# Mutating a nanobody against YjbR

The target is the YjbR protein from Actinomycetes: MAVGSEGFFSLVRRLAEVKRLDRREYSAFEVRGVKFAYHWPRTETVGLKQLLSEQLALVAERPDVFEPQYAIAGFGWVVVRLDGVEADELAELLYEAWRLSAPEQLVEQEPDWASAPPVLG

The starting nanobody, numbered sequentially along its chain, is: EVQLVESGGGLVQPGRSLTLSCAASGSLFSTVPYGWYRQAPGKQRELVAAIRLDRTKYADSVKGRFTISRDNAKNSIYLQMNSLRPEDTALYYCARFSYLLGKPVYWGQGTQVTVSS

All structures and binding outcomes here are computed predictions, and none comes from an experiment.

## Arg52 to Tyr

Mutating the nanobody's Arg52 to Tyr is expected to reduce affinity sharply. This CDR2 arginine hydrogen-bonds to target Tyr95 and the backbone of target Val107 and Gln109, a network that tyrosine probably cannot reproduce. The variant has no reliable pose, so the starting nanobody remains the template, the best design so far.

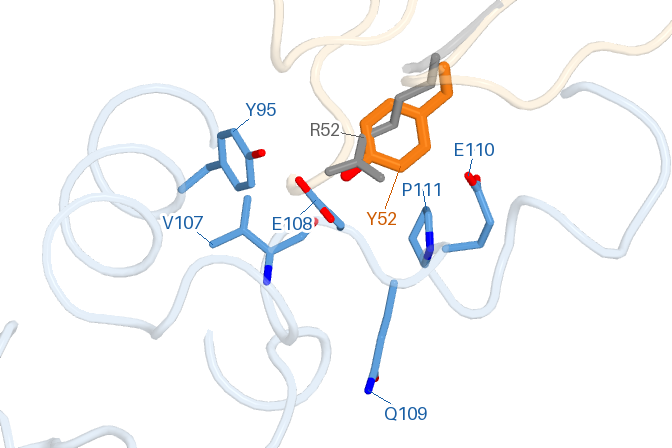
Arg52 (gray) to Tyr (orange), overlaid on the template's pose, with target Tyr95 and Val107 through Pro111 in blue. Only one of the repeated predictions is pictured each time, with dashes for its possible hydrogen bonds; only those that persist from model to model count as bonds in the text.

## Ser98 to Asn

With Ser98 to Asn in CDR3, predicted affinity is much lower. Serine only grazes the target, whereas asparagine hydrogen-bonds to the backbone of target Asp88. However, binder Thr31 switches its hydrogen bond from target Tyr95 to Glu96, and binder Leu53 leaves target Glu108. These rearrangements may outweigh the gain.

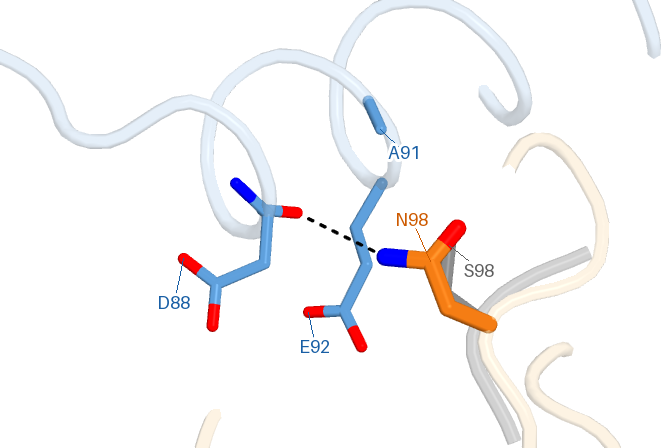
Ser98 to Asn beside target Asp88, Ala91 and Glu92.

## Arg52 to Tyr, Leu53 to Phe

Pairing Arg52 to Tyr with Leu53 to Phe in CDR2 lowers predicted affinity. In a shifted pose, the tyrosine rests on target Trp113, while position 53 trades packing on target Glu108 for a slight touch on Arg99. The new packing apparently fails to repay the arginine's lost hydrogen bonds.

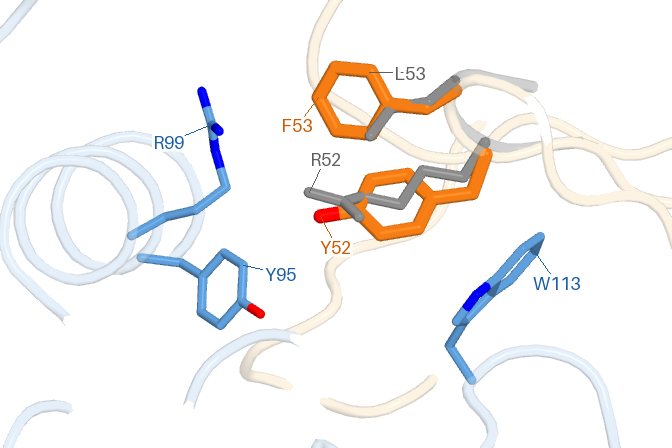
Arg52 to Tyr and Leu53 to Phe, with the template overlaid on the new pose, near target Tyr95, Arg99 and Trp113.

## Val32 to Gly, Gly102 to Tyr, Lys103 to Tyr

Val32 to Gly in CDR1, with Gly102 to Tyr and Lys103 to Tyr in CDR3, is expected to reduce affinity greatly. The mutations remove valine's packing on target Tyr95 and lysine's salt bridge to target Asp88. No dependable pose emerges to suggest which change matters most.

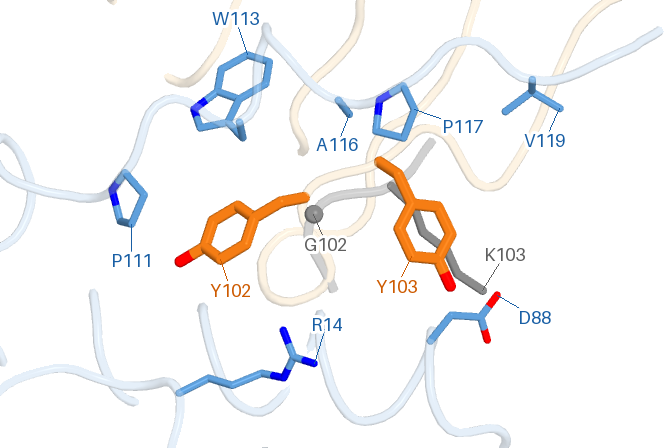
Gly102 to Tyr and Lys103 to Tyr with target Arg14, Asp88 and Trp113.

## Pro33 to Ile, Arg52 to Gln, Tyr106 to His

Predicted affinity is lower for Pro33 to Ile (CDR1), Arg52 to Gln and Tyr106 to His (CDR3). Isoleucine keeps proline's contact with target Trp113, and histidine gains a hydrogen bond to target Asp88. Glutamine still bonds to target Tyr95 but lacks arginine's backbone bonds, a possible cost as the pose shifts.

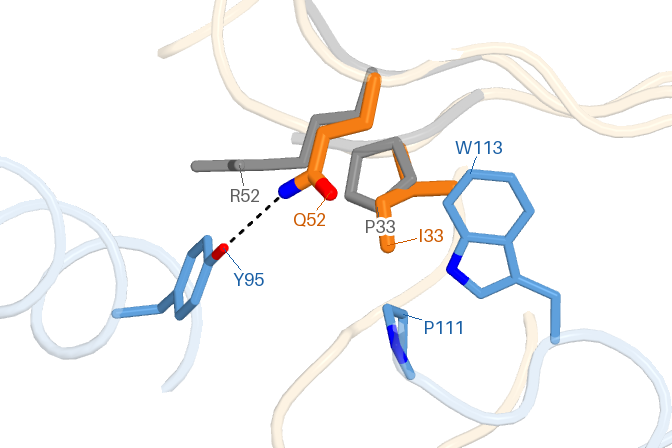
Arg52 to Gln and Pro33 to Ile, with the template overlaid on the new pose, near target Tyr95, Pro111 and Trp113.

## Leu53 to Phe

Alone, Leu53 to Phe is expected to reduce affinity. Both side chains lie against target Glu108, and binder Leu47 gains contact with target Pro117, so the contacts leave the decline unexplained.

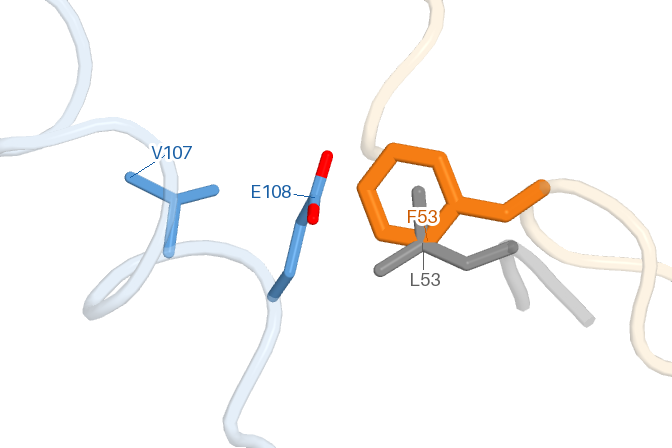
Leu53 to Phe beside target Val107 and Glu108.

## Pro33 to Met, Arg55 to His, Gly102 to Met

Combining Pro33 to Met, Arg55 to His (CDR2) and Gly102 to Met gives lower predicted affinity. Histidine preserves arginine's packing on target Glu110. Position 102 now meets target Trp113 while position 33 leaves it, perhaps a poor exchange of rigid proline for flexible methionine.

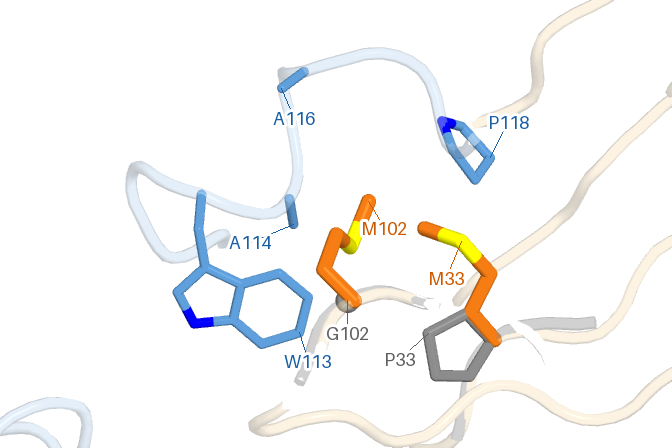
Gly102 to Met and Pro33 to Met with target Trp113, Ala114, Ala116 and Pro118.

## Leu53 to Phe, Phe97 to Tyr, Tyr99 to Leu

Leu53 to Phe, with Phe97 to Tyr and Tyr99 to Leu in CDR3, is expected to enhance affinity, and this variant becomes the template. Position 97 stays against target Trp113. Where binder Tyr99 lay on target Tyr95 and Pro111 and made a backbone hydrogen bond to Trp113, leucine packs against both aromatic residues, plausibly a snugger hydrophobic fit.

The pose shifts: binder Leu28 gains a backbone hydrogen bond to target Glu54, binder Arg52 loses its backbone partners, and binder Phe53 only brushes target Arg99. No single mutation can take the credit.

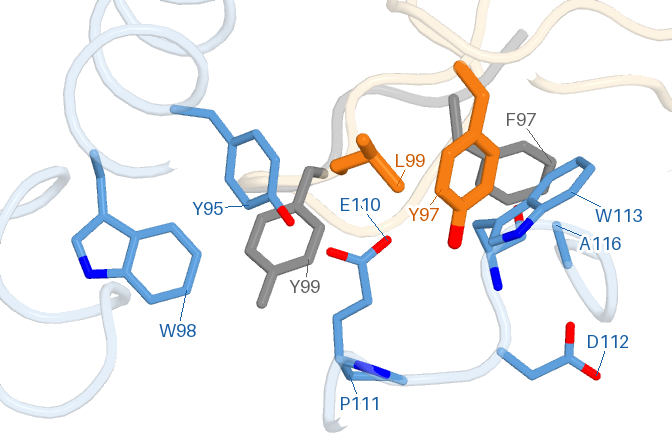
Tyr99 to Leu and Phe97 to Tyr with target Tyr95, Pro111 and Trp113.

## Pro33 to Leu, Arg96 to His

Predicted affinity falls steeply with Pro33 to Leu and Arg96 to His. Leucine retains contact with target Trp113, but the shorter, mostly neutral histidine in CDR3 loses arginine's salt bridge to target Glu92. That loss may help explain why the pose moves and binder Leu28 leaves target Glu54.

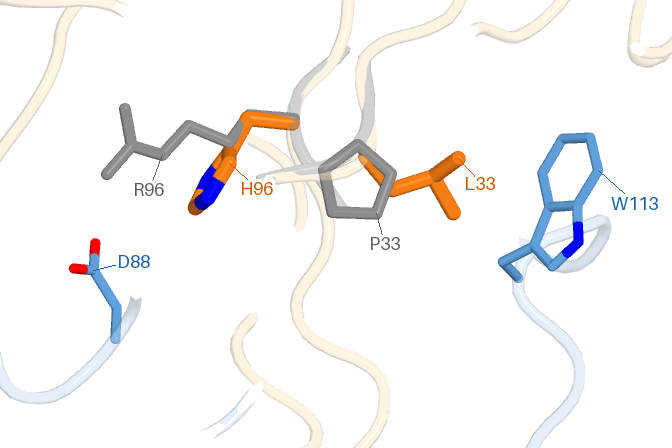
Pro33 to Leu and Arg96 to His, with the template overlaid on the new pose, near target Asp88 and Trp113.

## Arg55 to Lys

Arg55 to Lys leaves predicted affinity essentially unchanged and is not kept. Both residues are positive and only skim target Trp113, so probably little is at stake.

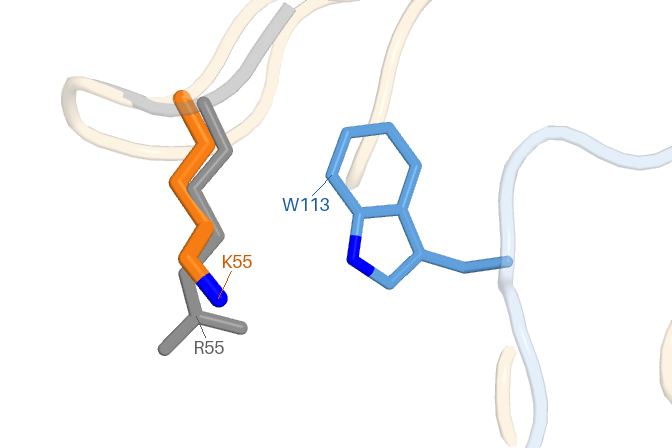
Arg55 to Lys near target Trp113.

## Tyr97 to Phe, Ser98 to Pro, Leu99 to Tyr

Together, Tyr97 to Phe, Ser98 to Pro and Leu99 to Tyr are expected to reduce affinity severely. No trustworthy pose results. Two mutations reverse adopted changes that contact target Trp113, while proline restricts the backbone and may distort CDR3.

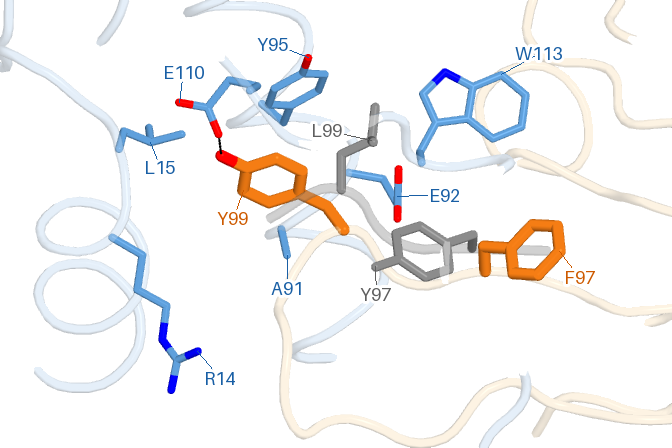
Leu99 to Tyr and Tyr97 to Phe with target Tyr95, Glu110 and Trp113.

## Leu99 to Val, Tyr106 to Asn

Much lower predicted affinity follows Leu99 to Val with Tyr106 to Asn. Valine seems too short, losing target Trp113 and scarcely reaching target Tyr95. Asparagine also gives up tyrosine's light contacts with target Asp88, Glu89 and Glu92, so either mutation could contribute.

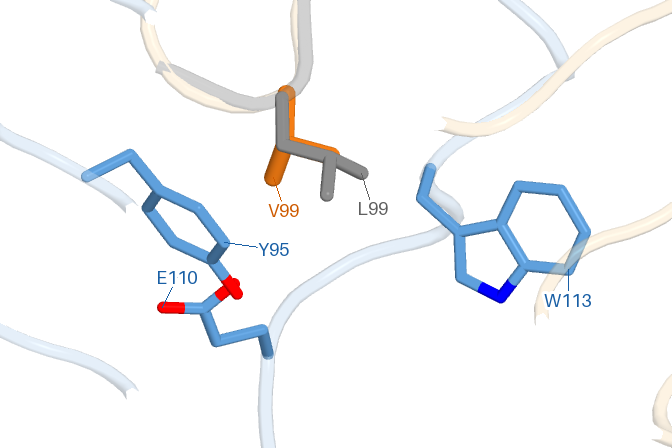
Leu99 to Val with target Tyr95, Glu110 and Trp113.

## Arg52 to Tyr, Ser98 to Asn

With Arg52 to Tyr and Ser98 to Asn, predicted affinity is higher, and both enter the template. In the current pose, arginine forms a salt bridge with target Glu110 but sits near the like charge of target Arg99. Tyrosine keeps the packing on target Trp113 and presumably relieves that repulsion. Asparagine adds a hydrogen bond to the backbone of target Asp88, and the binder's framework residues Tyr37 and Arg45 reach target Pro117.

Each mutation alone sharply lowers the starting nanobody's predicted affinity. The changed template, their pairing, or both may account for the reversal.

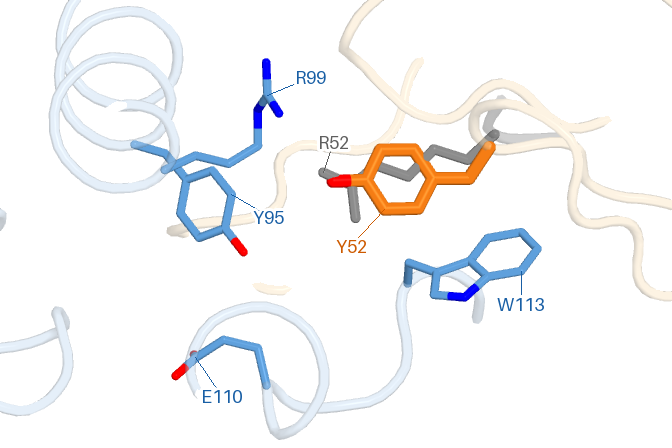
Arg52 to Tyr among target Tyr95, Arg99, Glu110 and Trp113.

## Leu99 to Phe

Leu99 to Phe is expected to reduce affinity strongly. The ring still contacts target Tyr95 and Trp113, but binder Tyr97 loses its hydrogen bond to the backbone of target Asp112, and binder Leu101 leaves target Arg14. The extra bulk may displace these neighbors, despite gains elsewhere.

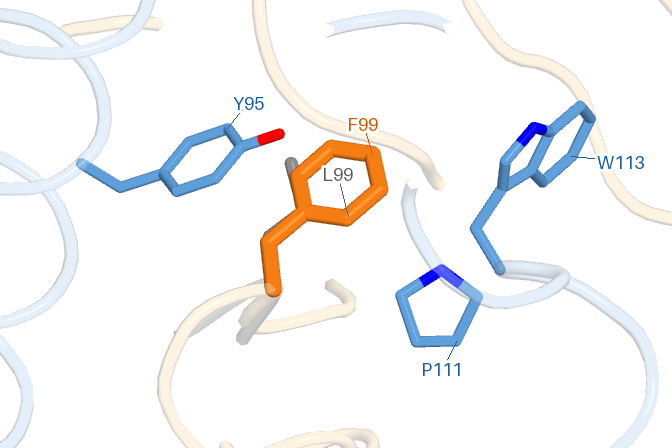
Leu99 to Phe with target Tyr95, Pro111 and Trp113.

## Phe53 to Glu, Lys57 to Tyr, Tyr106 to Arg

Predicted affinity is about the same after Phe53 to Glu, Lys57 to Tyr (CDR2) and Tyr106 to Arg, so the template stands. Position 57 exchanges a salt bridge with target Asp112 for packing on target Ala114, and position 53 loosens its contact with target Arg99. The new arginine's salt bridge to target Asp88 may compensate.

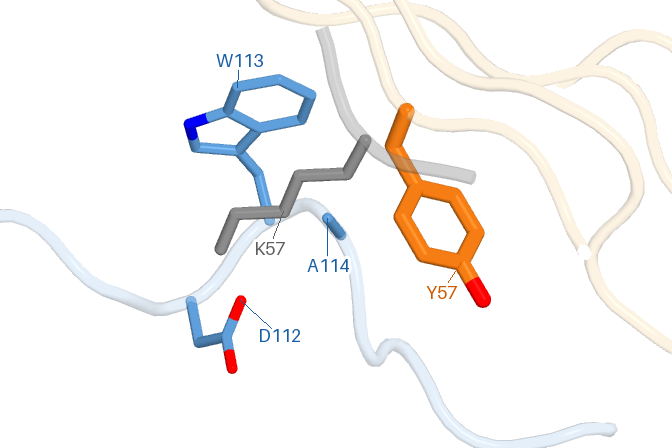
Lys57 to Tyr beside target Asp112, Trp113 and Ala114.

## Tyr52 to Met, Arg96 to Asn

The variant carrying Tyr52 to Met and Arg96 to Asn has far lower predicted affinity. Methionine abandons target Trp113, and neutral asparagine cannot keep the salt bridge to target Glu92. Binder Leu28 also loses target Glu54 and Glu92, suggesting a wider loosening.

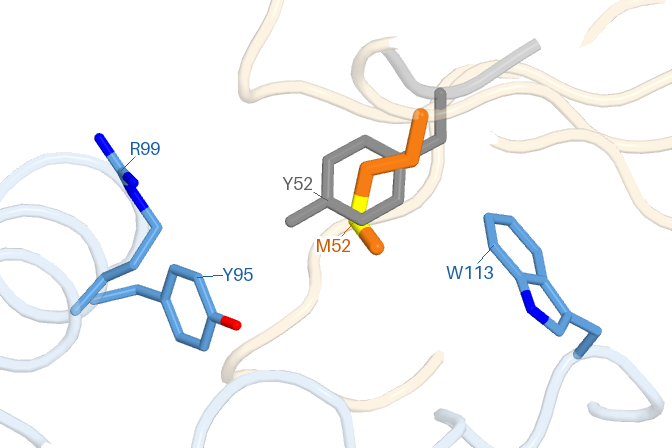
Tyr52 to Met with target Tyr95, Arg99 and Trp113.

## Val105 to Thr

Val105 to Thr in CDR3 is expected to enhance affinity and is kept. Both similarly shaped residues rest against target Asp88. A hydroxyl may suit that charged neighbor better than a methyl group, although no new hydrogen bond appears.

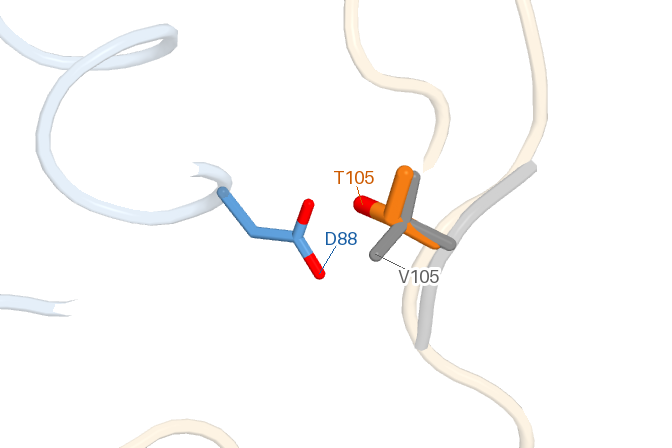
Val105 to Thr beside target Asp88.

## What YjbR wants from a binder

The best design carries Arg52 to Tyr, Leu53 to Phe, Phe97 to Tyr, Ser98 to Asn, Tyr99 to Leu and Val105 to Thr. Its interface is confidently modelled, and its predicted affinity is far higher than the starting nanobody's.

Its sequence is: EVQLVESGGGLVQPGRSLTLSCAASGSLFSTVPYGWYRQAPGKQRELVAAIYFDRTKYADSVKGRFTISRDNAKNSIYLQMNSLRPEDTALYYCARYNLLLGKPTYWGQGTQVTVSS

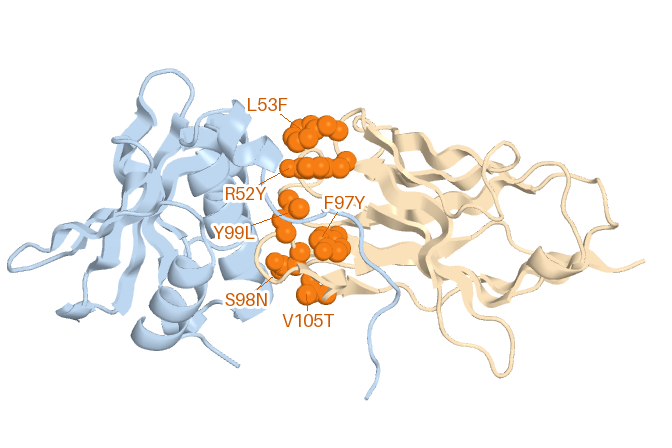
The final complex, with the target pale blue, the binder pale orange and the mutated side chains as orange spheres.

The predictions favor surrounding target Trp113 with hydrophobic and aromatic side chains, here binder Pro33, Tyr52, Tyr97 and Leu99. Size appears important at position 99, where leucine also reaches target Tyr95. Binder Leu28, Leu100 and Leu101 supply further packing on the target's helices, though no variant tests them.

Acidic target residues appear to favor positive or polar partners: binder Arg96 for target Glu92, binder Lys57 for target Asp112, and binder Thr105 beside target Asp88, whose backbone bonds to binder Asn98.

The predictions argue against phenylalanine at binder position 99 and, with less certainty because the mutations come in groups, against valine there, proline at 98 or losing Arg96. They favor Tyr52 and Asn98 as a pair in the shifted pose, but neither singly on the starting nanobody.